Engineer: The target is human MGME1 (UniProt Q9BQP7), with this sequence: VPQNWFPIFNPERSDKPNASDPSVPLKIPLQRNVIPSVTRVLQQTMTKQQVFLLERWKQRMILELGEDGFKEYTSNVFLQGKRFHEALESILSPQETLKERDENLLKSGYIESVQHILKDVSGVRALESAVQHETLNYIGLLDCVAEYQGKLCVIDWKTSEKPKPFIQSTFDNPLQVVAYMGAMNHDTNYSFQVQCGLIVVAYKDGSPAHPHFMDAELCSQYWTKWLLRLEEYTEKKKNQ

The starting design is an 88-residue minibinder: SPERLEEIIRKLEEAVKLFEEGKIEEALDILWEVLEELLELIEETGDPELYEILLRVMDALDLIEYGRPEEAIRILEEAIRRLEELIE

Co-folded model of the target and the binder:
């Protein structure tokens, strides 16, 4: 149980945006800060189990590919992920001219993989937008806020080389979603809140992506786990 | 500790039952708990058999992700038998 409980939802905010919502999705710039990002908190508080799995995976990959091959492999995975997120921002943006200029961004199995999900996404409110939790002192850069099948969600896009049909196999992804959600719901740059989350896992071969919908109750459960990770991070920094 | 090994066995038996009933997500929650407990015991004991059992449970997790639960169940049942031998 976290020592410093804070609610994920803001009762003073509506989950329905105002009728005067902007026609262009919000894109709050990420500012340099001394406070930690969500991804840094999670990376610095990996469980013993997560560290074990990562190190074993690295050892097996280095054995298979050699150290130089492993470095090339990880660089390519990073580049593919970056291109995937750039393509999604372009596709979901109302600026159609960028899509015409970025044809190579649209040519990937990952984009094919998410086509069936994108058909159910509408009402995009934010893209690649910064969030800050001023009370809990963390920042993040969320991928997307939009309606999915009629529910306003914080949406996080992930690539994977293994199938992830179950949310239990997505490691810290649910924590990342709820951390962004909690920050957004208490960030003065946003006038509305979001109570649902969506993790979309896309595949290089174009196989149908797996969506993992998180309703408000599930988000609250993961929020408690996020608060514990943030508390662990804070304690480690006090001792450094 | 025989008590901790017995608890791991009970959790694995519950996970197998849940897999057989098609309750995949509940079974996965249990398997992740088992991995954590096995890692703690391995750190405390250095027992190489526990490490091998851990690797088999990880193999079962992979098989579940690839939609091969019958093979995963067989591996988990093997892991249970190996744990039972450690208690004897």
């Amino acid at each position: 149980v976290p020592q410093n409980w804070f609610p994920i939802f803001n009762p003073e905010r509506s989950d329905k945006p105002n009728a005067s919502d902007p026609s262009v999705p919000l894109k709050i710039p990420l500012q340099r800060n001394v406070i930690p990002s969500v991804t840094r908190v999670l990376q610095q508080t990996m469980t013993k189990q997560q560290v074990f799995l990562l190190e074993r995976w690295k050892q097996r990959m280095i054995l298979e590919l050699g150290e130089d091959g492993f470095k090339e492999y990880t660089s390519n995975v990073f580049l593919q992920g970056k291109r995937f997120h750039e393509a999604l921002e372009s596709i979901l943006s109302p600026q159609e001219t960028l899509k015409e200029r970025d044809e190579n961004l649209l040519k990937s199995g990952y984009i094919e993989s998410v086509q069936h999900i994108l058909k159910d996404v509408s009402g995009v409110r934010a893209l690649e937008s910064a969030v800050q939790h001023e009370t809990l002192n963390y920042i993040g850069l969320l991928d997307c806020v939009a309606e999915y099948q009629g529910k306003l969600c914080v949406i996080d896009w992930k690539t994977s080389e293994k199938p992830k049909p179950f949310i239990q196999s997505t490691f810290d992804n649910p924590l990342q979603v709820v951390a962004y959600m909690g920050a957004m719901n208490h960030d003065t740059n946003y006038s509305f809140q979001v109570q649902c989350g969506l993790i979309v896992v896309a595949y290089k071969d174009g196989s149908p992506a797996h969506p993992h919908f998180m309703d408000a109750e599930l988000c609250s459960q993961y929020w408690t786990k996020w608060l514990l990770r943030l508390e662990e991070y804070t304690e480690k920094k006090k001792n450094q | 500790s025989p008590e901790r090994l017995e608890e791991i066995i009970r959790k694995l038996e519950e996970a197998v039952k849940l897999f057989e009933e098609g309750k995949i997500e509940e079974a996965l929650d249990i398997l992740w708990e088992v991995l954590e407990e096995l890692l703690e015991l391995i750190e405390e004991t250095g027992d190489p058999e526990l490490y091998e059992i851990l690797l088999r449970v990880m193999d079962a997790l992979d098989l579940i992700e690839y939609g091969r639960p019958e093979e995963a169940i067989r591996i988990l049942e093997e892991a249970i038998r190996r744990l039972e031998e450690l208690i004897e």

How does it sit?

Analyst: All structures and shifts in binding here are predictions, not measurements. From the binder's second helix, I24, E25 and L28 cover the target's F166 and Q168, while W32 lies against Q49, L53 and F171. From its third helix, Y51, L54, L55 and M58 meet the target helix bearing F52, L53 and R56. Binder E43 and D62 form salt bridges with target K48 and K162, respectively.

Engineer: What about L28K and E36T together, L28→K + E36→T? Binder L28 rests on target F166 and Q168, and E36 grazes Q49.

Analyst: That candidate is predicted to bind far worse, so the start remains the incumbent. No reliable placement emerges. Putting a charge against the target's F166 ring is a plausible cause, though neither change is isolated.

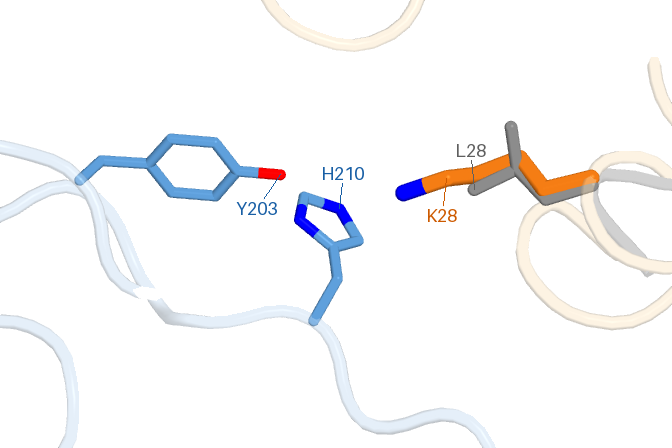
L28→K with the old binder overlaid on the new pose, showing the old side chain in gray, the new in orange, and target Y203 and H210 in blue. Throughout, dashed lines are the polar contacts of just the one model drawn; the text counts only contacts that most of the models share.

Engineer: And L39→V + E65→D? The leucine touches target Q49 and F52, and the glutamate hydrogen-bonds to S169.

Analyst: It comes out ahead in the prediction and becomes the incumbent. V39 meets target K48 and Q49, while D65 keeps the S169 bond and adds contact with P165. Binder D29 also gains a hydrogen bond to Q168. The shorter acid may fit that loop more snugly, but either change could be responsible.

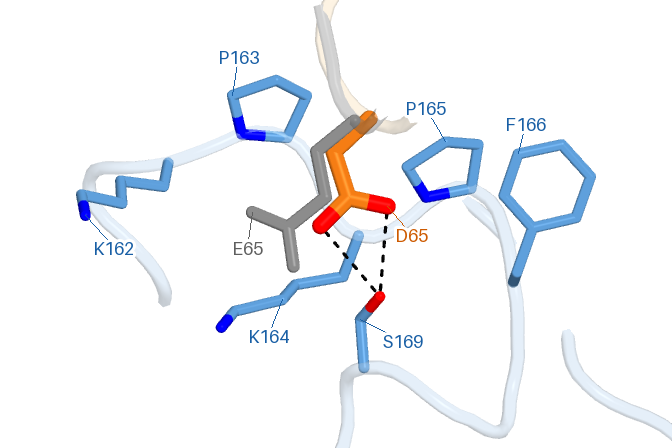
E65→D beside target residues K162 through F166 and S169.

Engineer: What does L28→H do to the contact with target F166 and Q168?

Analyst: Predicted binding is worse, and leucine stays. Histidine only brushes those residues and S169, which suggests that a polar, flat ring fills this spot poorly.

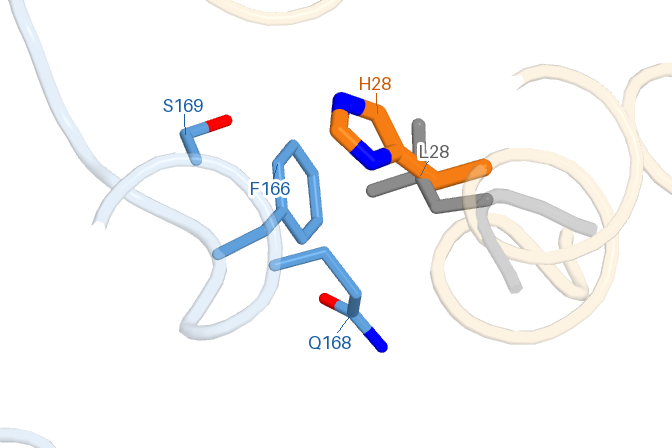
L28→H with target F166, Q168 and S169.

Engineer: Take E25→D + V39→L. The glutamate leans on target Q168, and the valine on K48 and Q49.

Analyst: The pair falls slightly behind in the prediction and is dropped. D25 still reaches target Q168, while L39 shifts to F52. The contacts offer no clear reason for the small loss.

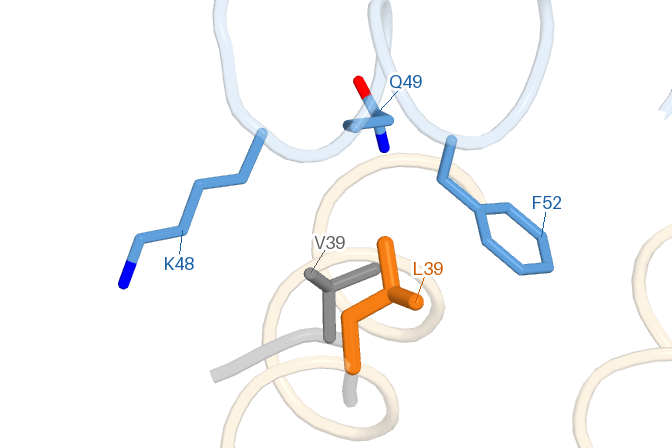
V39→L with target K48, Q49 and F52.

Engineer: Suppose it is I24→P + V39→L, pairing that same valine change with one at the isoleucine on target F166.

Analyst: This one is predicted to bind slightly better, and both changes carry forward. P24 keeps the contact with target F166, and L39 touches Q49 and F52. Proline often suits the start of a helix, where this one sits, so it may help through backbone shape.

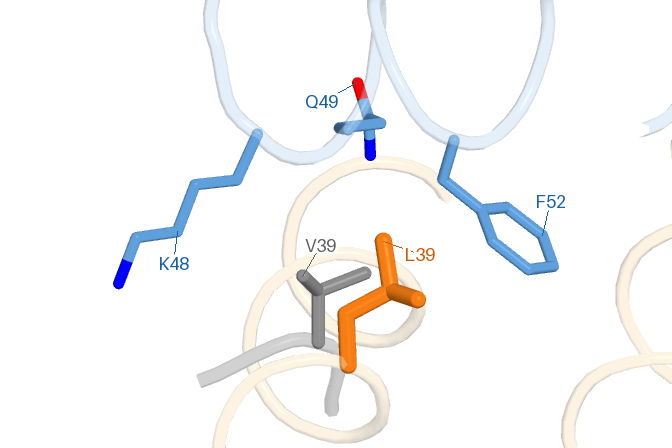
V39→L among target residues K48, Q49 and F52.

Engineer: How about L55→Q, in the third helix, where leucine lies along target R56?

Analyst: It comes out far behind in the prediction, so the incumbent stands. With no trustworthy pose, there are no contacts to read. Leucine probably covers the hydrocarbon stem of the arginine and completes a hydrophobic face that glutamine interrupts.

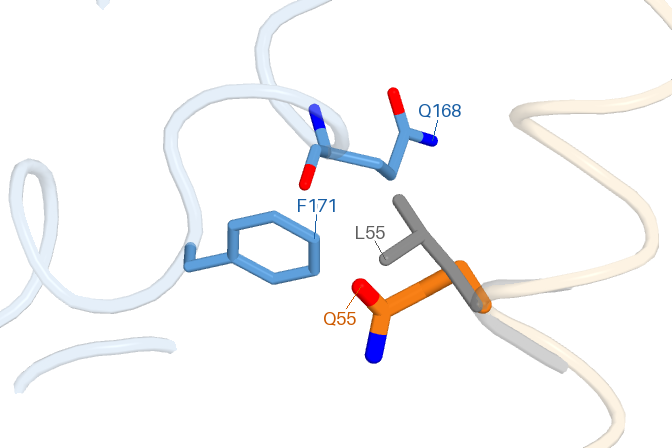
L55→Q with the old binder overlaid on the new pose, showing target Q168 and F171.

Engineer: What of P24→I + D62→E? The proline touches target F166, and the aspartate pairs with K162.

Analyst: Predicted binding is about the same, and neither is adopted. Isoleucine meets F166 and glutamate keeps the salt bridge. Both seem to do the old jobs, although opposing effects could cancel.

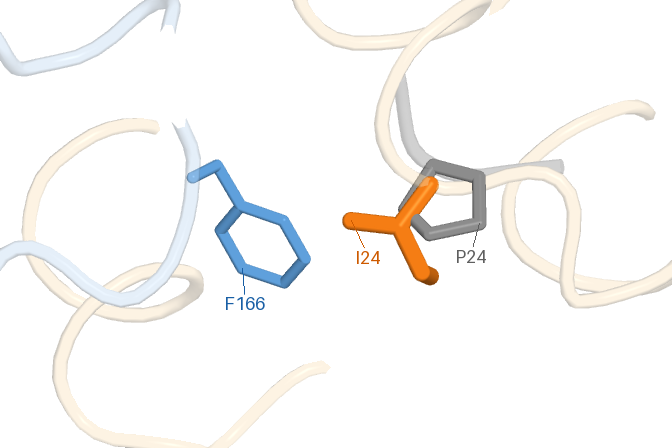
P24→I next to target F166.

Engineer: Consider M58→I + L61→M. Binder M58 spans target F52, L53 and R56, while L61 has no consistent target contact.

Analyst: The candidate is predicted to bind better and takes over as incumbent. I58 keeps target F52 and L53 but leaves R56, and M61 still finds no steady partner. Binder E36 and L39 gain contacts with Q49 and K48, respectively, while D62 loses its salt bridge. The helices may settle more favorably, but the credit cannot be divided.

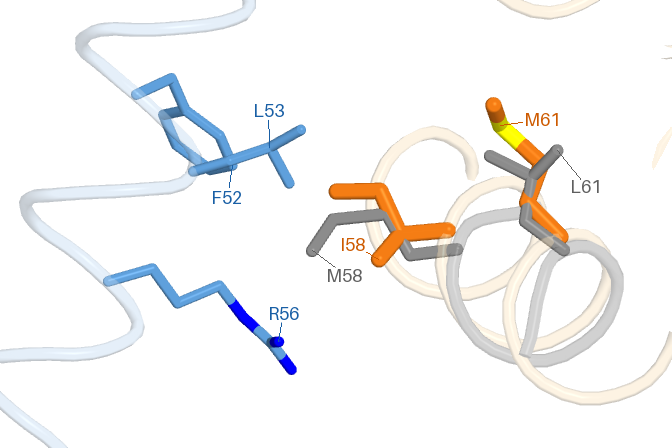
M58→I + L61→M with target F52, L53 and R56.

Engineer: And D29→E, lengthening the acid that sits against target Q168?

Analyst: The prediction is essentially level, so aspartate stays. Glutamate touches Q168 and hydrogen-bonds to it. Perhaps the cost of ordering a longer side chain offsets that bond.

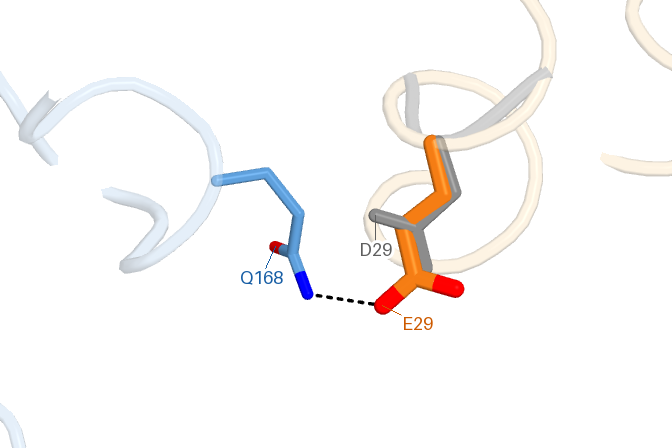
D29→E beside target Q168.

Engineer: What happens with P24→L + I58→M + M61→L? The proline contacts target F166, the isoleucine F52 and L53, and the methionine nothing steadily.

Analyst: It is predicted to bind far worse, and the incumbent holds. L24 still touches target F166 and M58 regains R56, but binder W32 loses its hydrogen bond to the Q168 backbone, and the recent E36 and L39 contacts disappear. Undoing the pair at 58 and 61 likely explains part of the loss, and leucine at 24 may add to it.

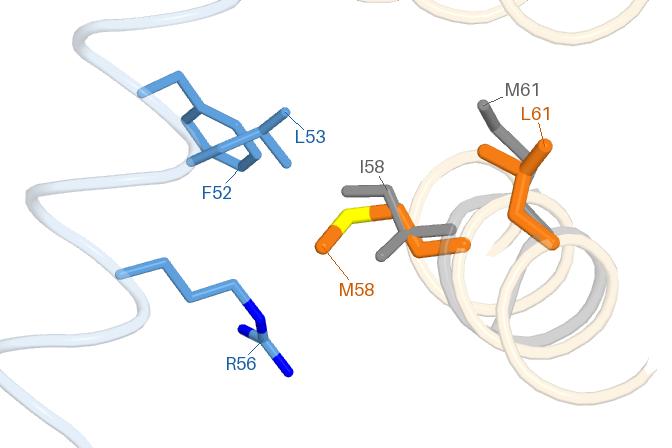
I58→M + M61→L with target F52, L53 and R56.

Engineer: What about M61→W alone, where methionine has no lasting contact with the target?

Analyst: Tryptophan comes out ahead in the prediction, giving a new incumbent. It rests against target Q168 and hydrogen-bonds to S169. Binder W32 gains Q50, though it gives up its bond to the Q168 backbone. The large indole apparently spans a gap that leucine and methionine leave open, and brings a hydrogen-bond donor with it.

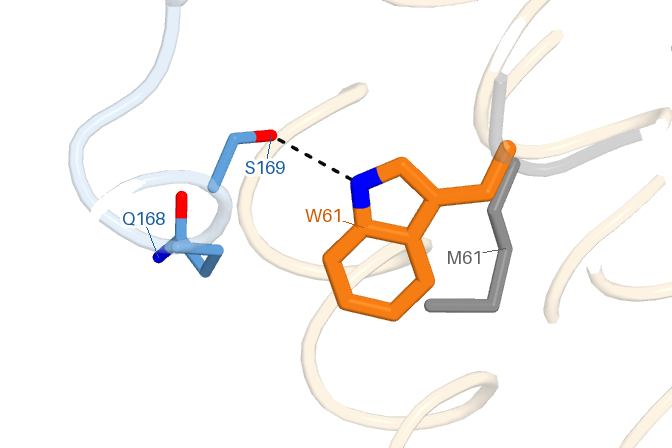
M61→W with target Q168 and S169.

Engineer: Then D29→E + L39→I + L55→I? Binder D29 bonds to target Q168, L39 touches K48, Q49 and F52, and L55 touches F52 and R56.

Analyst: The prediction puts it far behind, and none of these is kept. It has no dependable pose. Since D29→E alone is neutral in an earlier design, suspicion falls on the isoleucines, whose branching near the backbone may disturb packing around target F52, or on the combination.

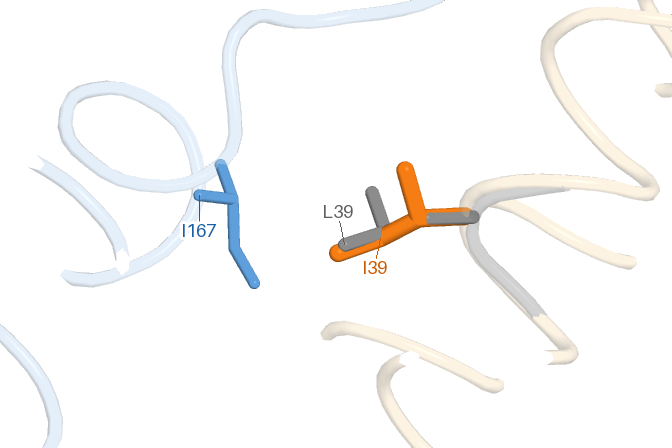
L39→I with the old binder overlaid on the new pose, showing target I167.

Engineer: How does L55→I + I58→V + Y66→E fare? The leucine covers target F52 and R56, the isoleucine F52 and L53, and the tyrosine P163.

Analyst: It roughly ties in the prediction, leaving the incumbent in place. I55 keeps its partners, V58 loses target F52, and E66 scarcely reaches P163. A new salt bridge from binder D59 to target R56 may compensate. Isoleucine at 55 is tolerable here, so the previous loss more likely involves L39→I or that particular combination.

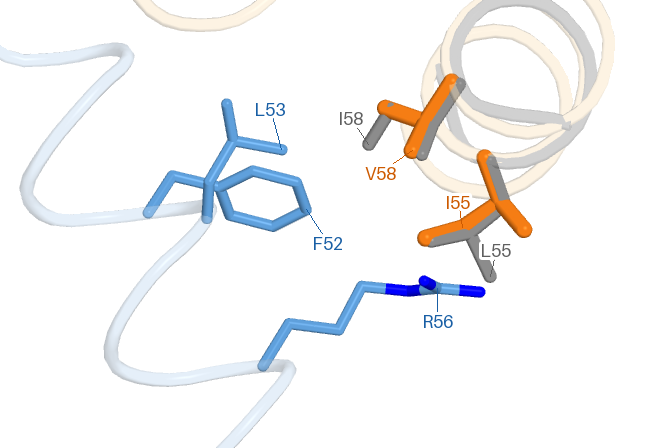
L55→I + I58→V with target F52, L53 and R56.

Engineer: And D29→Q, replacing the aspartate that hydrogen-bonds to target Q168?

Analyst: Glutamine is predicted to bind worse and is set aside. It touches Q168 without the bond. Binder W32 also loses target F171 and E43 loses its bridge to K48, although D62 regains K162. Given the level result for glutamate, an acid seems the better hydrogen-bond partner here.

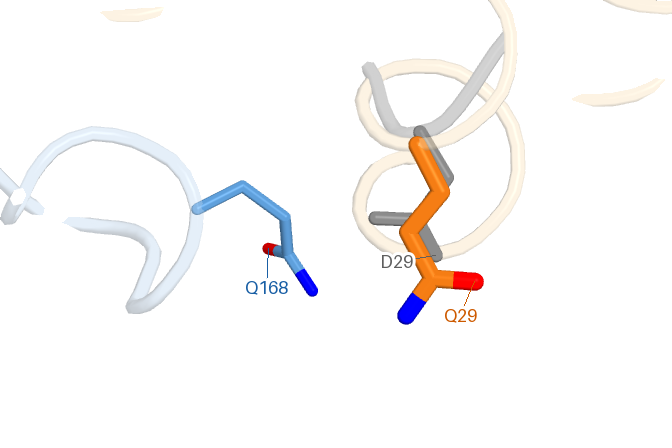
D29→Q beside target Q168.

Engineer: Which design is best overall?

Analyst: The one carrying I24→P + M58→I + L61→W + E65→D relative to the start. It is predicted to bind far better than the starting design, with a confidently modelled interface: SPERLEEIIRKLEEAVKLFEEGKPEEALDILWEVLEELLELIEETGDPELYEILLRVIDAWDLIDYGRPEEAIRILEEAIRRLEELIE

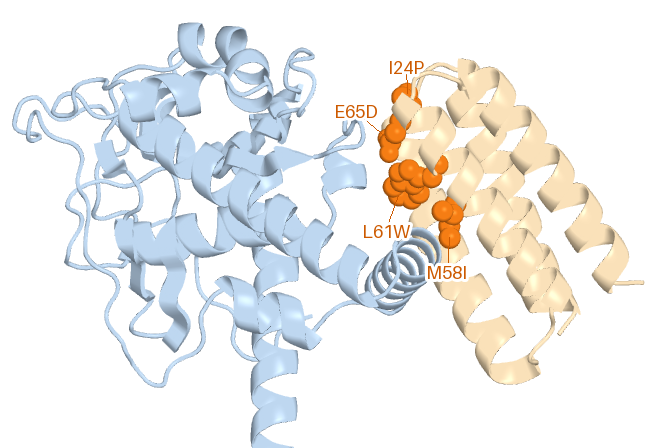
The whole final complex, with the target pale blue, the binder pale orange and side chains that differ from the start as orange spheres.

Engineer: So what does this target want from a binder?

Analyst: The predictions favor hydrophobic cover over two patches. Around target F52 and L53, that means binder L39, Y51, L54, L55 and I58, with some latitude among aliphatic side chains. Around target F166 and Q168, it means leucine at 28, supported by I64 and proline or isoleucine at 24. Binder W32, never varied, links the patches.

They also favor tryptophan at 61 to reach target Q168 and S169, and an acid at 29 for Q168. Binder D65 bonds to S169, and E40 and E43 pair with target K48, while the bridge to K162 appears dispensable.

They argue against polar replacements at 28 and 55, and glutamine at 29. Leucine at 24 and isoleucine at 39 deserve caution, though each appears only alongside other changes.